# Substitutions in a minibinder against a papaya DUF724 protein

The binder covered a surface on the DUF724 domain-containing protein 6-like of Carica papaya where acidic and aromatic residues adjoin strands with exposed hydrophobic side chains. The 67-residue starting design laid its arginine-rich N-terminal loop over the acidic region, and its first and third helices mainly against the strands.

Target sequence: MKFKIGDEIEVSSREEGYLGSYYEGTVAMKISKTTCLVEYKNLIEDDGSGPLTEITAINEIRPKPPVIPFPTEDLSPGDKVDAFDNDGWWIGTICEKKGLGYVVHFHTTGETVTVPDTEKLRMHLDWIDEKWVSPKFGVRGWTN

Starting binder: SRRRRRRTREALERFAAYIEEALEEYADELTPEDIESIRRELAEMVARGDFGRRVPIAEKLLRLARR

The predicted pose of the binder on its target:
């Protein structure tokens, strides 16, 4: 899939400390056949000057996933979700319901966090061969 | 704990590695002097920890490659 300047995307870095995350951004500049500059939606440069920008390998970028209705009352222990935390989406596993939210375990870091608001949860989707794939519902007619 | 995107020396080194890949891609459009100039700027950027140089260096590479 070819990205264009201005496209909404997510970065899924394989670097240590970022594994299992999706950080929202836009394509700001095309550098080479394999790299582009991304401007992040939720991250700020350390000096406060503006949105963080970063060169990223295109193979670590995916389109912004579709918004799919997510019936949070039906979540059970072991269910795979994305939880919004630290300004990005992190792949996690539901441990238990707690109040209006859930306790979530992030296996890539070993952390367990209470997510108090189901608006901070979304259906986990993989981008495989230009298709959205759900671990719970399989490959469907979802489009990017 | 889980990391966020942060400005680290590792991030600058990663940027420099990507620019090196781009230099190889554009090798036919660049002079040896252009390549050396970009490499010198990359080395200085990493040595100083100067994140403000990332976009100017990328823009310079593209300007030189697309003359």
């Amino acid at each position: 899939m070819k990205f264009k300047i201005g496209d909404e995307i997510e970065v899924s870095s394989r670097e240590e400390g970022y594994l299992g995350s999706y950080y929202e951004g836009t394509v700001a500049m095309k550098i080479s056949k394999t790299t582009c500059l991304v401007e992040y939606k939720n991250l700020i440069e350390d000096d406060g000057s503006g949105p963080l920008t970063e060169i990223t390998a295109i193979n670590e970028i995916r389109p912004k996933p579709p918004v799919i209705p997510f019936p949070t009352e039906d979540l059970s222990p072991g269910d795979k979700v994305d939880a919004f935390d630290n300004d990005g989406w992190w792949i996690g596993t539901i441990c238990e319901k707690k109040g209006l939210g859930y306790v979530v375990h992030f296996h890539t870091t070993g952390e367990t966090v209470t997510v108090p608001d189901t608006e901070k949860l979304r259906m986990h989707l993989d981008w495989i061969d230009e298709k959205w794939v759900s671990p719970k519902f399989g490959v469907r007619g979802w489009t990017n | 704990s889980r990391r966020r995107r942060r400005r680290t020396r590792e991030a600058l080194e990663r940027f420099a590695a990507y620019i090196e890949e781009a230099l190889e891609e554009y090798a036919d459009e660049l002079t040896p002097e252009d390549i050396e100039s970009i490499r010198r700027e990359l080395a200085e950027m990493v040595a100083r920890g100067d994140f403000g140089r990332r976009v100017p260096i990328a823009e310079k590479l593209l300007r030189l490659a697309r003359r």

All structures and binding outcomes here were computed, not measured. Each trial modified the best design so far, called the parent. Substitutions always refer to the binder, and target residues are marked as such.

## Trial 1

S1->N, V55->R and A58->L replaced residues with only marginal contacts: S1 with target E111, V55 with target M29, L37 and T53, and A58 with target I31. Predicted affinity rose sharply, and the variant became the parent. R55 formed a salt bridge with target E45 and a hydrogen bond to target T53, L58 packed against target I31, and N1 remained peripheral. Both longer side chains on helix 3 probably helped by reaching chemically matched partners.

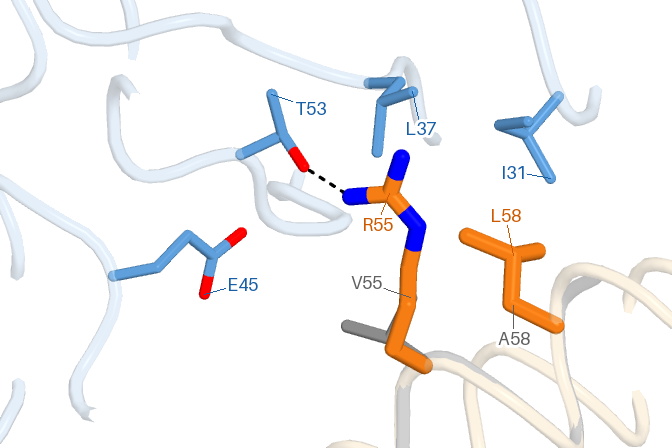
V55->R and A58->L near target I31, L37, E45 and T53, with old side chains gray, new ones orange and target residues blue. Each close-up shows one of several predicted models, with close polar atoms joined by dashes; some don't hold up in repeat predictions, and the text doesn't count them.

## Trial 2

R7->A, A22->R and E25->Q came next. R7 had paired with target D46, A22 had grazed target I31 and S32, and E25 had rested on target S32 and K33, hydrogen-bonding to the latter's backbone. The calculation strongly disfavored the set, and no reliable pose emerged. A lost salt bridge, crowding at position 22 or lost charge beside the target lysine could each have contributed.

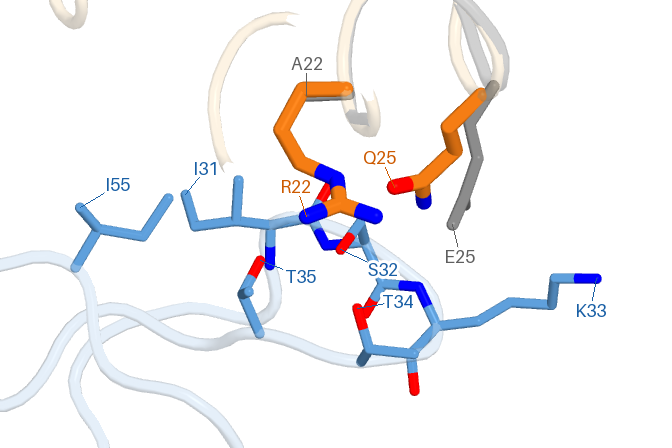
A22->R and E25->Q beside target I31, S32, K33 and T34.

## Trial 3

R54->H and R55->S altered helix 3, where R54 had only brushed target E54 and R55 had engaged target E45 and T53. The variant was far less likely to bind, by the model, and could not be placed with confidence. Serine is uncharged and short, so it presumably could not replace the salt bridge of R55.

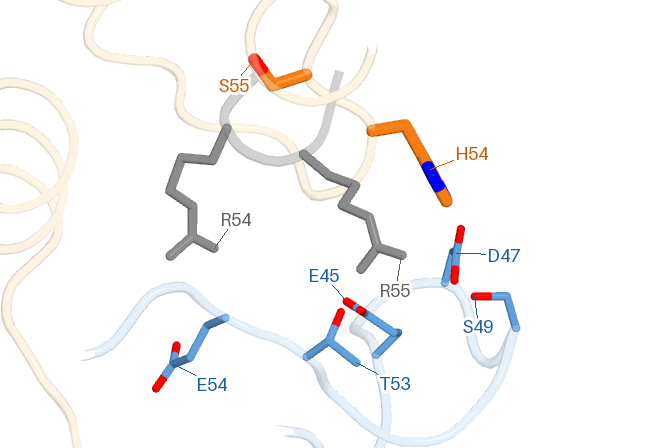
R54->H and R55->S near target E45, T53 and E54.

## Trial 4

R6->L, E25->W and L62->S replaced an arginine paired with target E16, the glutamate at target S32 and K33, and a leucine lying on target M29 and I31. The combination was predicted to be highly damaging and gave no dependable structure. Each substitution changed the character of a contact, so the cause could not be assigned.

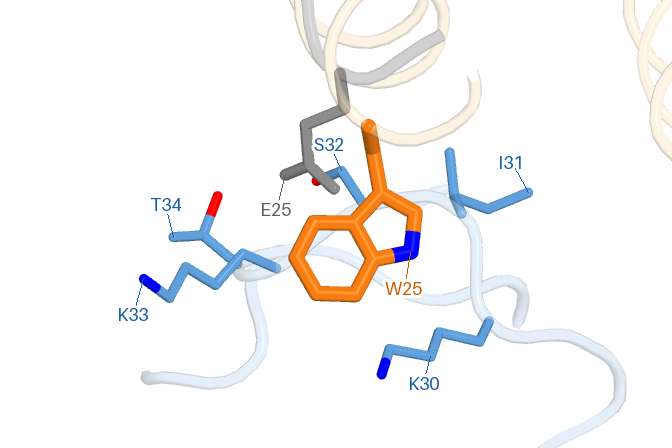
E25->W beside target S32, K33 and T34.

## Trial 5

R4->I and A11->G changed a loop residue that had made a backbone hydrogen bond with target G17, and a helix 1 residue that had grazed target E15. This variant was predicted to bind better and became the parent. I4 packed against target Y18, G11 stayed marginal, and binder R2 gained a backbone hydrogen bond to target E111. The new packing or a closer approach allowed by glycine might explain the gain.

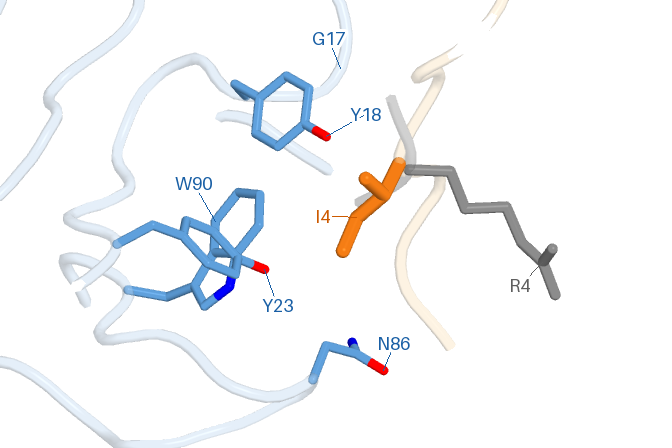
R4->I near target G17, Y18 and Y23.

## Trial 6

E25->R reversed the charge facing target S32 and K33, while L62->F enlarged a residue resting on target I31. Predicted affinity fell steeply, with no trustworthy pose. Arginine could have been repelled by the target lysine, and the rigid ring may have fitted poorly.

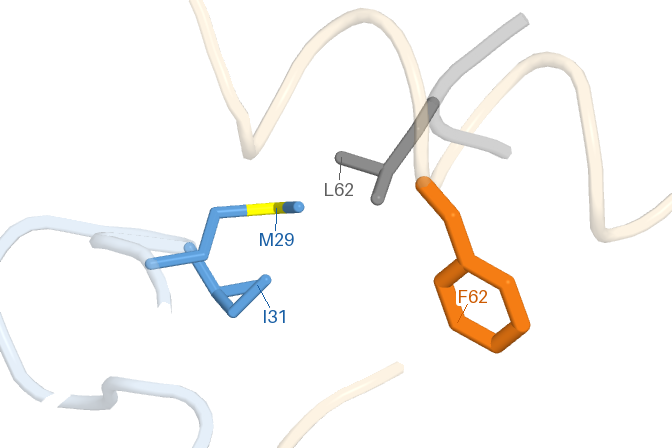
L62->F beside target M29 and I31.

## Trial 7

I4->R and R6->E replaced the isoleucine on target Y18 and an arginine that had lain against target Y18 and L52 and paired with target D46. The pair was predicted to be tolerated, with essentially no change, and the parent was kept. R4 packed against target N86, while E6 only skimmed target residues 15 to 18. The contacts of R6 thus appeared dispensable, unless R4 had compensated.

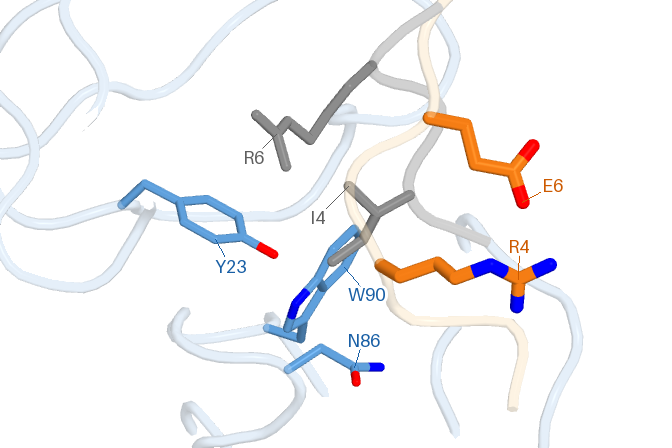
I4->R and R6->E, with target Y23, N86 and W90.

## Trial 8

I4->A, R14->P and E21->Q were combined. I4 had touched target Y18, R14 had contacted target E15 and paired with target E60, and E21 had hydrogen-bonded to target T34. The variant was predicted to bind much worse, and its placement was uncertain. Proline was the main suspect, since it removes the charge and lacks the backbone NH that a helix needs.

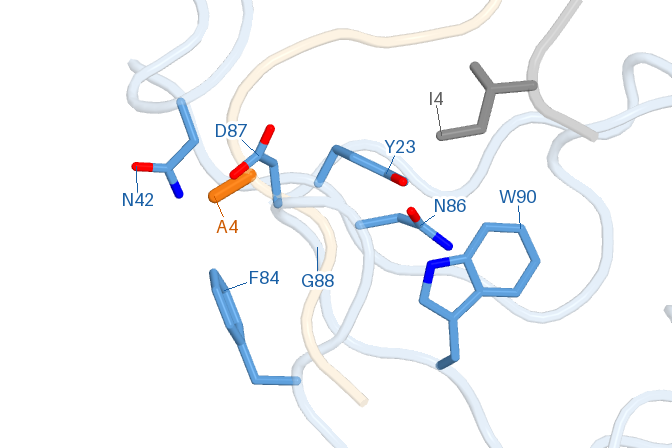
I4->A near target Y23, N86 and W90.

## Trial 9

R2->I, E10->G and E21->R followed. R2 had formed salt bridges with target D85 and E111 and packed against target W90, F106 and T109. E10 had contacted target E15 and the backbone of target E16, and E21 had bonded to target T34. The set was heavily disfavored by the calculation, which found no convincing pose. Arginine suits a pocket of carboxylates and aromatic rings, so losing R2 was plausibly the largest cost.

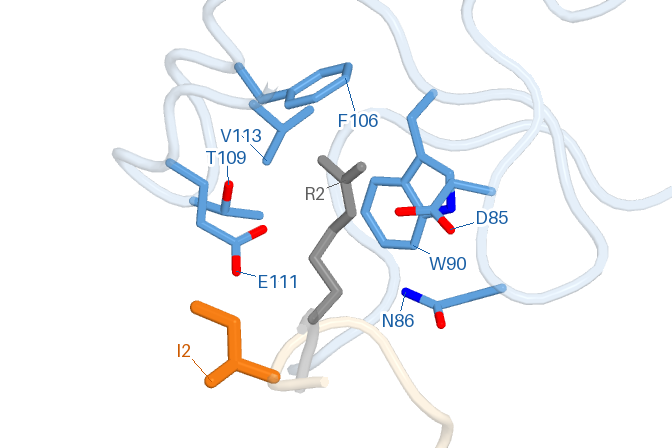
R2->I among target D85, W90, F106 and E111.

## Trial 10

E10->H, Y18->N and E21->T altered helix 1. Binder Y18 had covered target T35, I55 and A57, while E10 had engaged target E15 and E16, and E21 target T34. Predicted affinity dropped markedly. H10 still touched target E15, and N18 packed against target I55 and bonded to its backbone, but T21 lost the hydrogen bond. Binder R54 and R55 also lost their salt bridges. A small amide probably could not replace the ring's broad coverage.

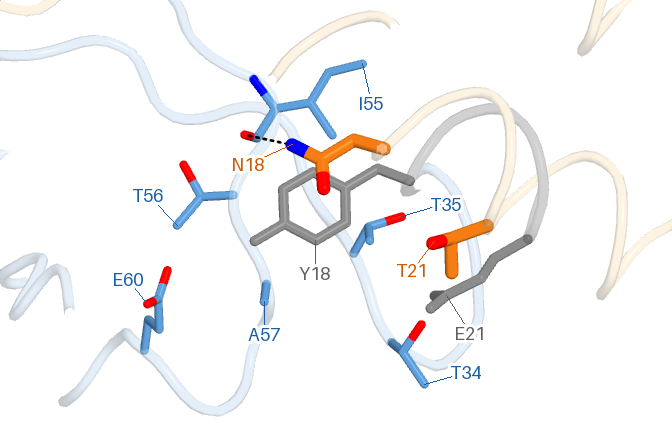
Y18->N and E21->T near target T34, T35, I55 and A57.

## Trial 11

Y18->D replaced the same tyrosine over target T35, I55 and A57, and A65->L changed a helix 3 residue with no persistent target contact. By the model, binding became much less likely, and no pose was reliable. Aspartate would put a charge on a largely nonpolar patch, consistent with a preference there for a large, uncharged side chain.

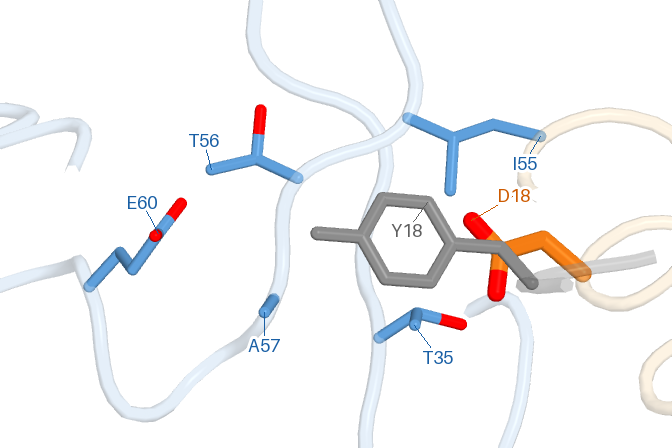
Y18->D beside target T35, I55 and A57.

## Trial 12

I4->R, R48->S and A65->L were made together. I4 had rested on target Y18, whereas R48 in helix 2 and A65 had made no lasting contact. The set was predicted to be advantageous and was carried forward. R4 packed against target N86, S48 and L65 stayed off the interface, and binder L58 lost its contact with target I31. The contacts did not explain the gain, although tolerance of L65 here pointed to D18 as the problem in trial 11.

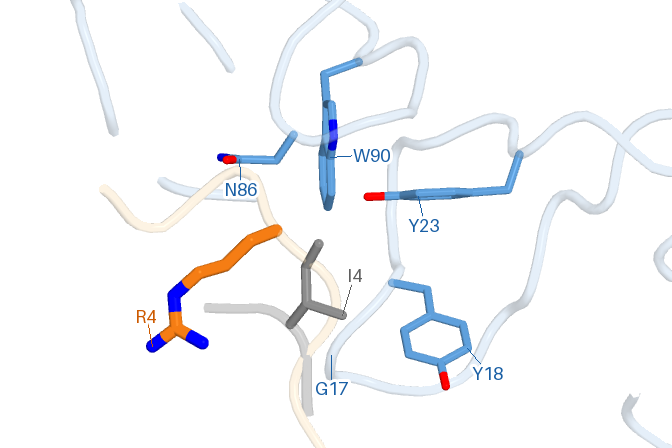
I4->R near target Y18, N86 and W90.

## Trial 13

Y26->H and L62->F changed a tyrosine hydrogen-bonded to the backbone of target I31 and a leucine lying on target M29. Much worse binding was predicted. H26 kept the bond and F62 reached target M29, I31 and L37, but binder R4 lost its contact with target N86, and E10 its bond to target E16. Wider contact at position 62 therefore brought no net benefit; the ring may have shifted the binder, though H26 could also have been responsible.

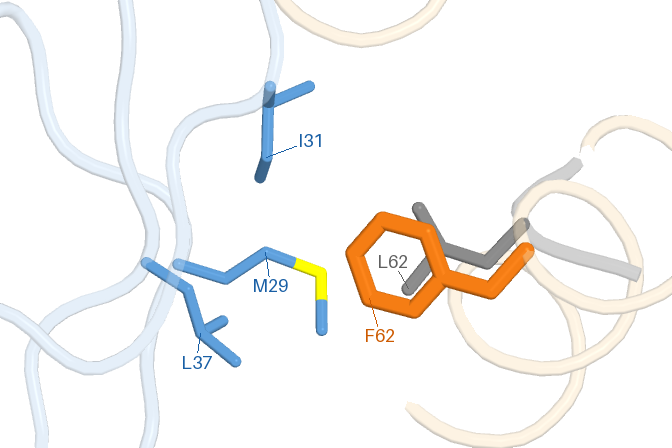
L62->F beside target M29, I31 and L37.

## Trial 14

R5->Y and R54->A removed arginines that had both paired with target E54. R5 had also hydrogen-bonded to target Y18 and packed against target Y18, Y23 and L43. The calculation disfavored this variant. Y5 retained contact only with target Y18, A54 made no stable contact, and binder N1 and R2 lost hydrogen bonds to target D85, N86 and T109. Leaving the target glutamate without these partners was a likely cost.

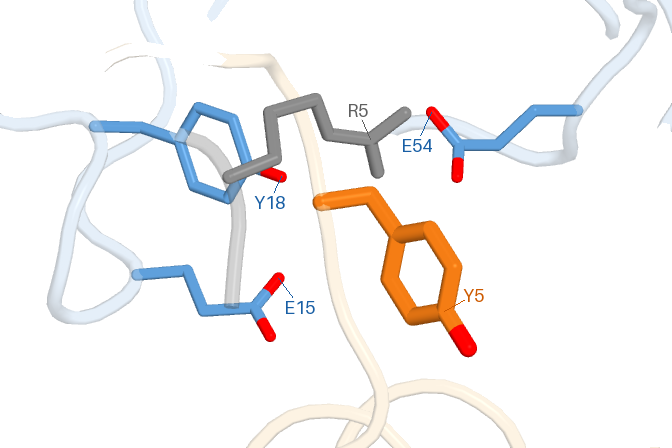
R5->Y near target E15, Y18 and E54.

## Trial 15

R5->E and R55->V replaced the arginine among target Y18, Y23, L43 and E54 and the one at target E45 and T53. Predicted affinity fell a long way. Neither new residue held a contact, and binder N1 and R2 lost the same bonds as in trial 14, although R6 settled on target Y18 and L52. Lost salt bridges, together with a negative charge facing an acidic surface, probably accounted for the decline.

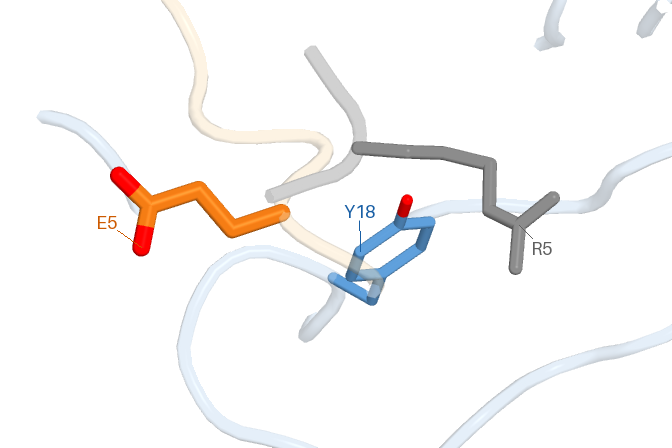
R5->E near target Y18.

## Trial 16

R6->M and E10->R changed the residue lying on target G17 and the glutamate that had touched target E15 and bonded to the backbone of target E16, close to its like charge. The variant was less likely to bind, by the model. M6 only grazed target E15 and E16, R10 made no lasting contact, and binder N1 and R3 lost bonds to target D85. The backbone bond of E10 may have outweighed its repulsion.

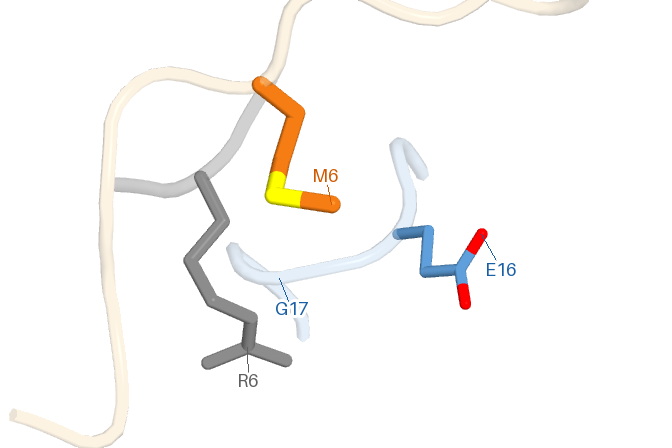
R6->M near target E16 and G17.

## Trial 17

R4->I and G11->L replaced the arginine on target N86 and a glycine whose backbone had hydrogen-bonded to target E15. The pair was predicted to be severely damaging and yielded no credible pose. Because an earlier parent had accommodated I4, the likelier cause was leucine obstructing the close approach at position 11.

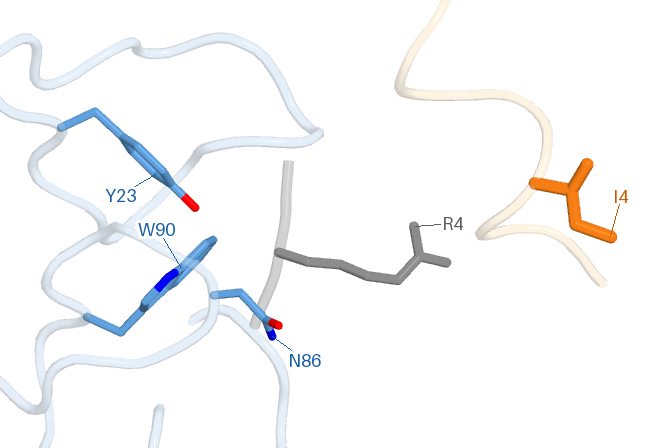
R4->I near target Y23, N86 and W90.

## Final design and target preferences

The best design came from trial 12 and was predicted to bind far better than the start, with a confidently modeled interface. It carried S1->N, A11->G, R48->S, V55->R, A58->L and A65->L.

Final binder: NRRRRRRTREGLERFAAYIEEALEEYADELTPEDIESIRRELAEMVASGDFGRRRPILEKLLRLLRR

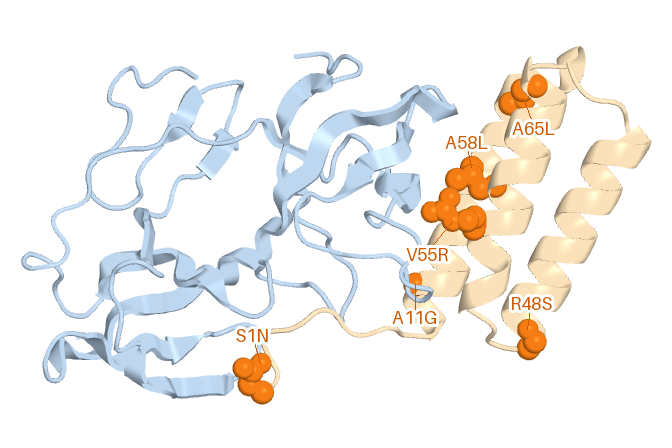
The final complex, with the target pale blue, the binder pale orange and side chains that differ from the start as orange spheres.

The predictions favored arginines at the target's acidic sites: binder R2 and R3 around target D85, W90 and E111, R5 and R54 at target E54, R14 at target E60, and R55 at target E45. Binder positions 4 and 6 appeared more permissive.

Elsewhere, the favored designs had glycine at binder position 11, an aromatic ring at 18 over target I55, and leucine at 62 on target M29. Binder E10, E21, E25 and Y26 supplied hydrogen bonds, mostly to the target backbone.

The calculations argued against bulk at binder position 11, proline at 14, small polar residues at 18, phenylalanine at 62, and replacing E25 or the arginines at 2, 5 and 55. Since every trial combined substitutions, these individual preferences remain inferences.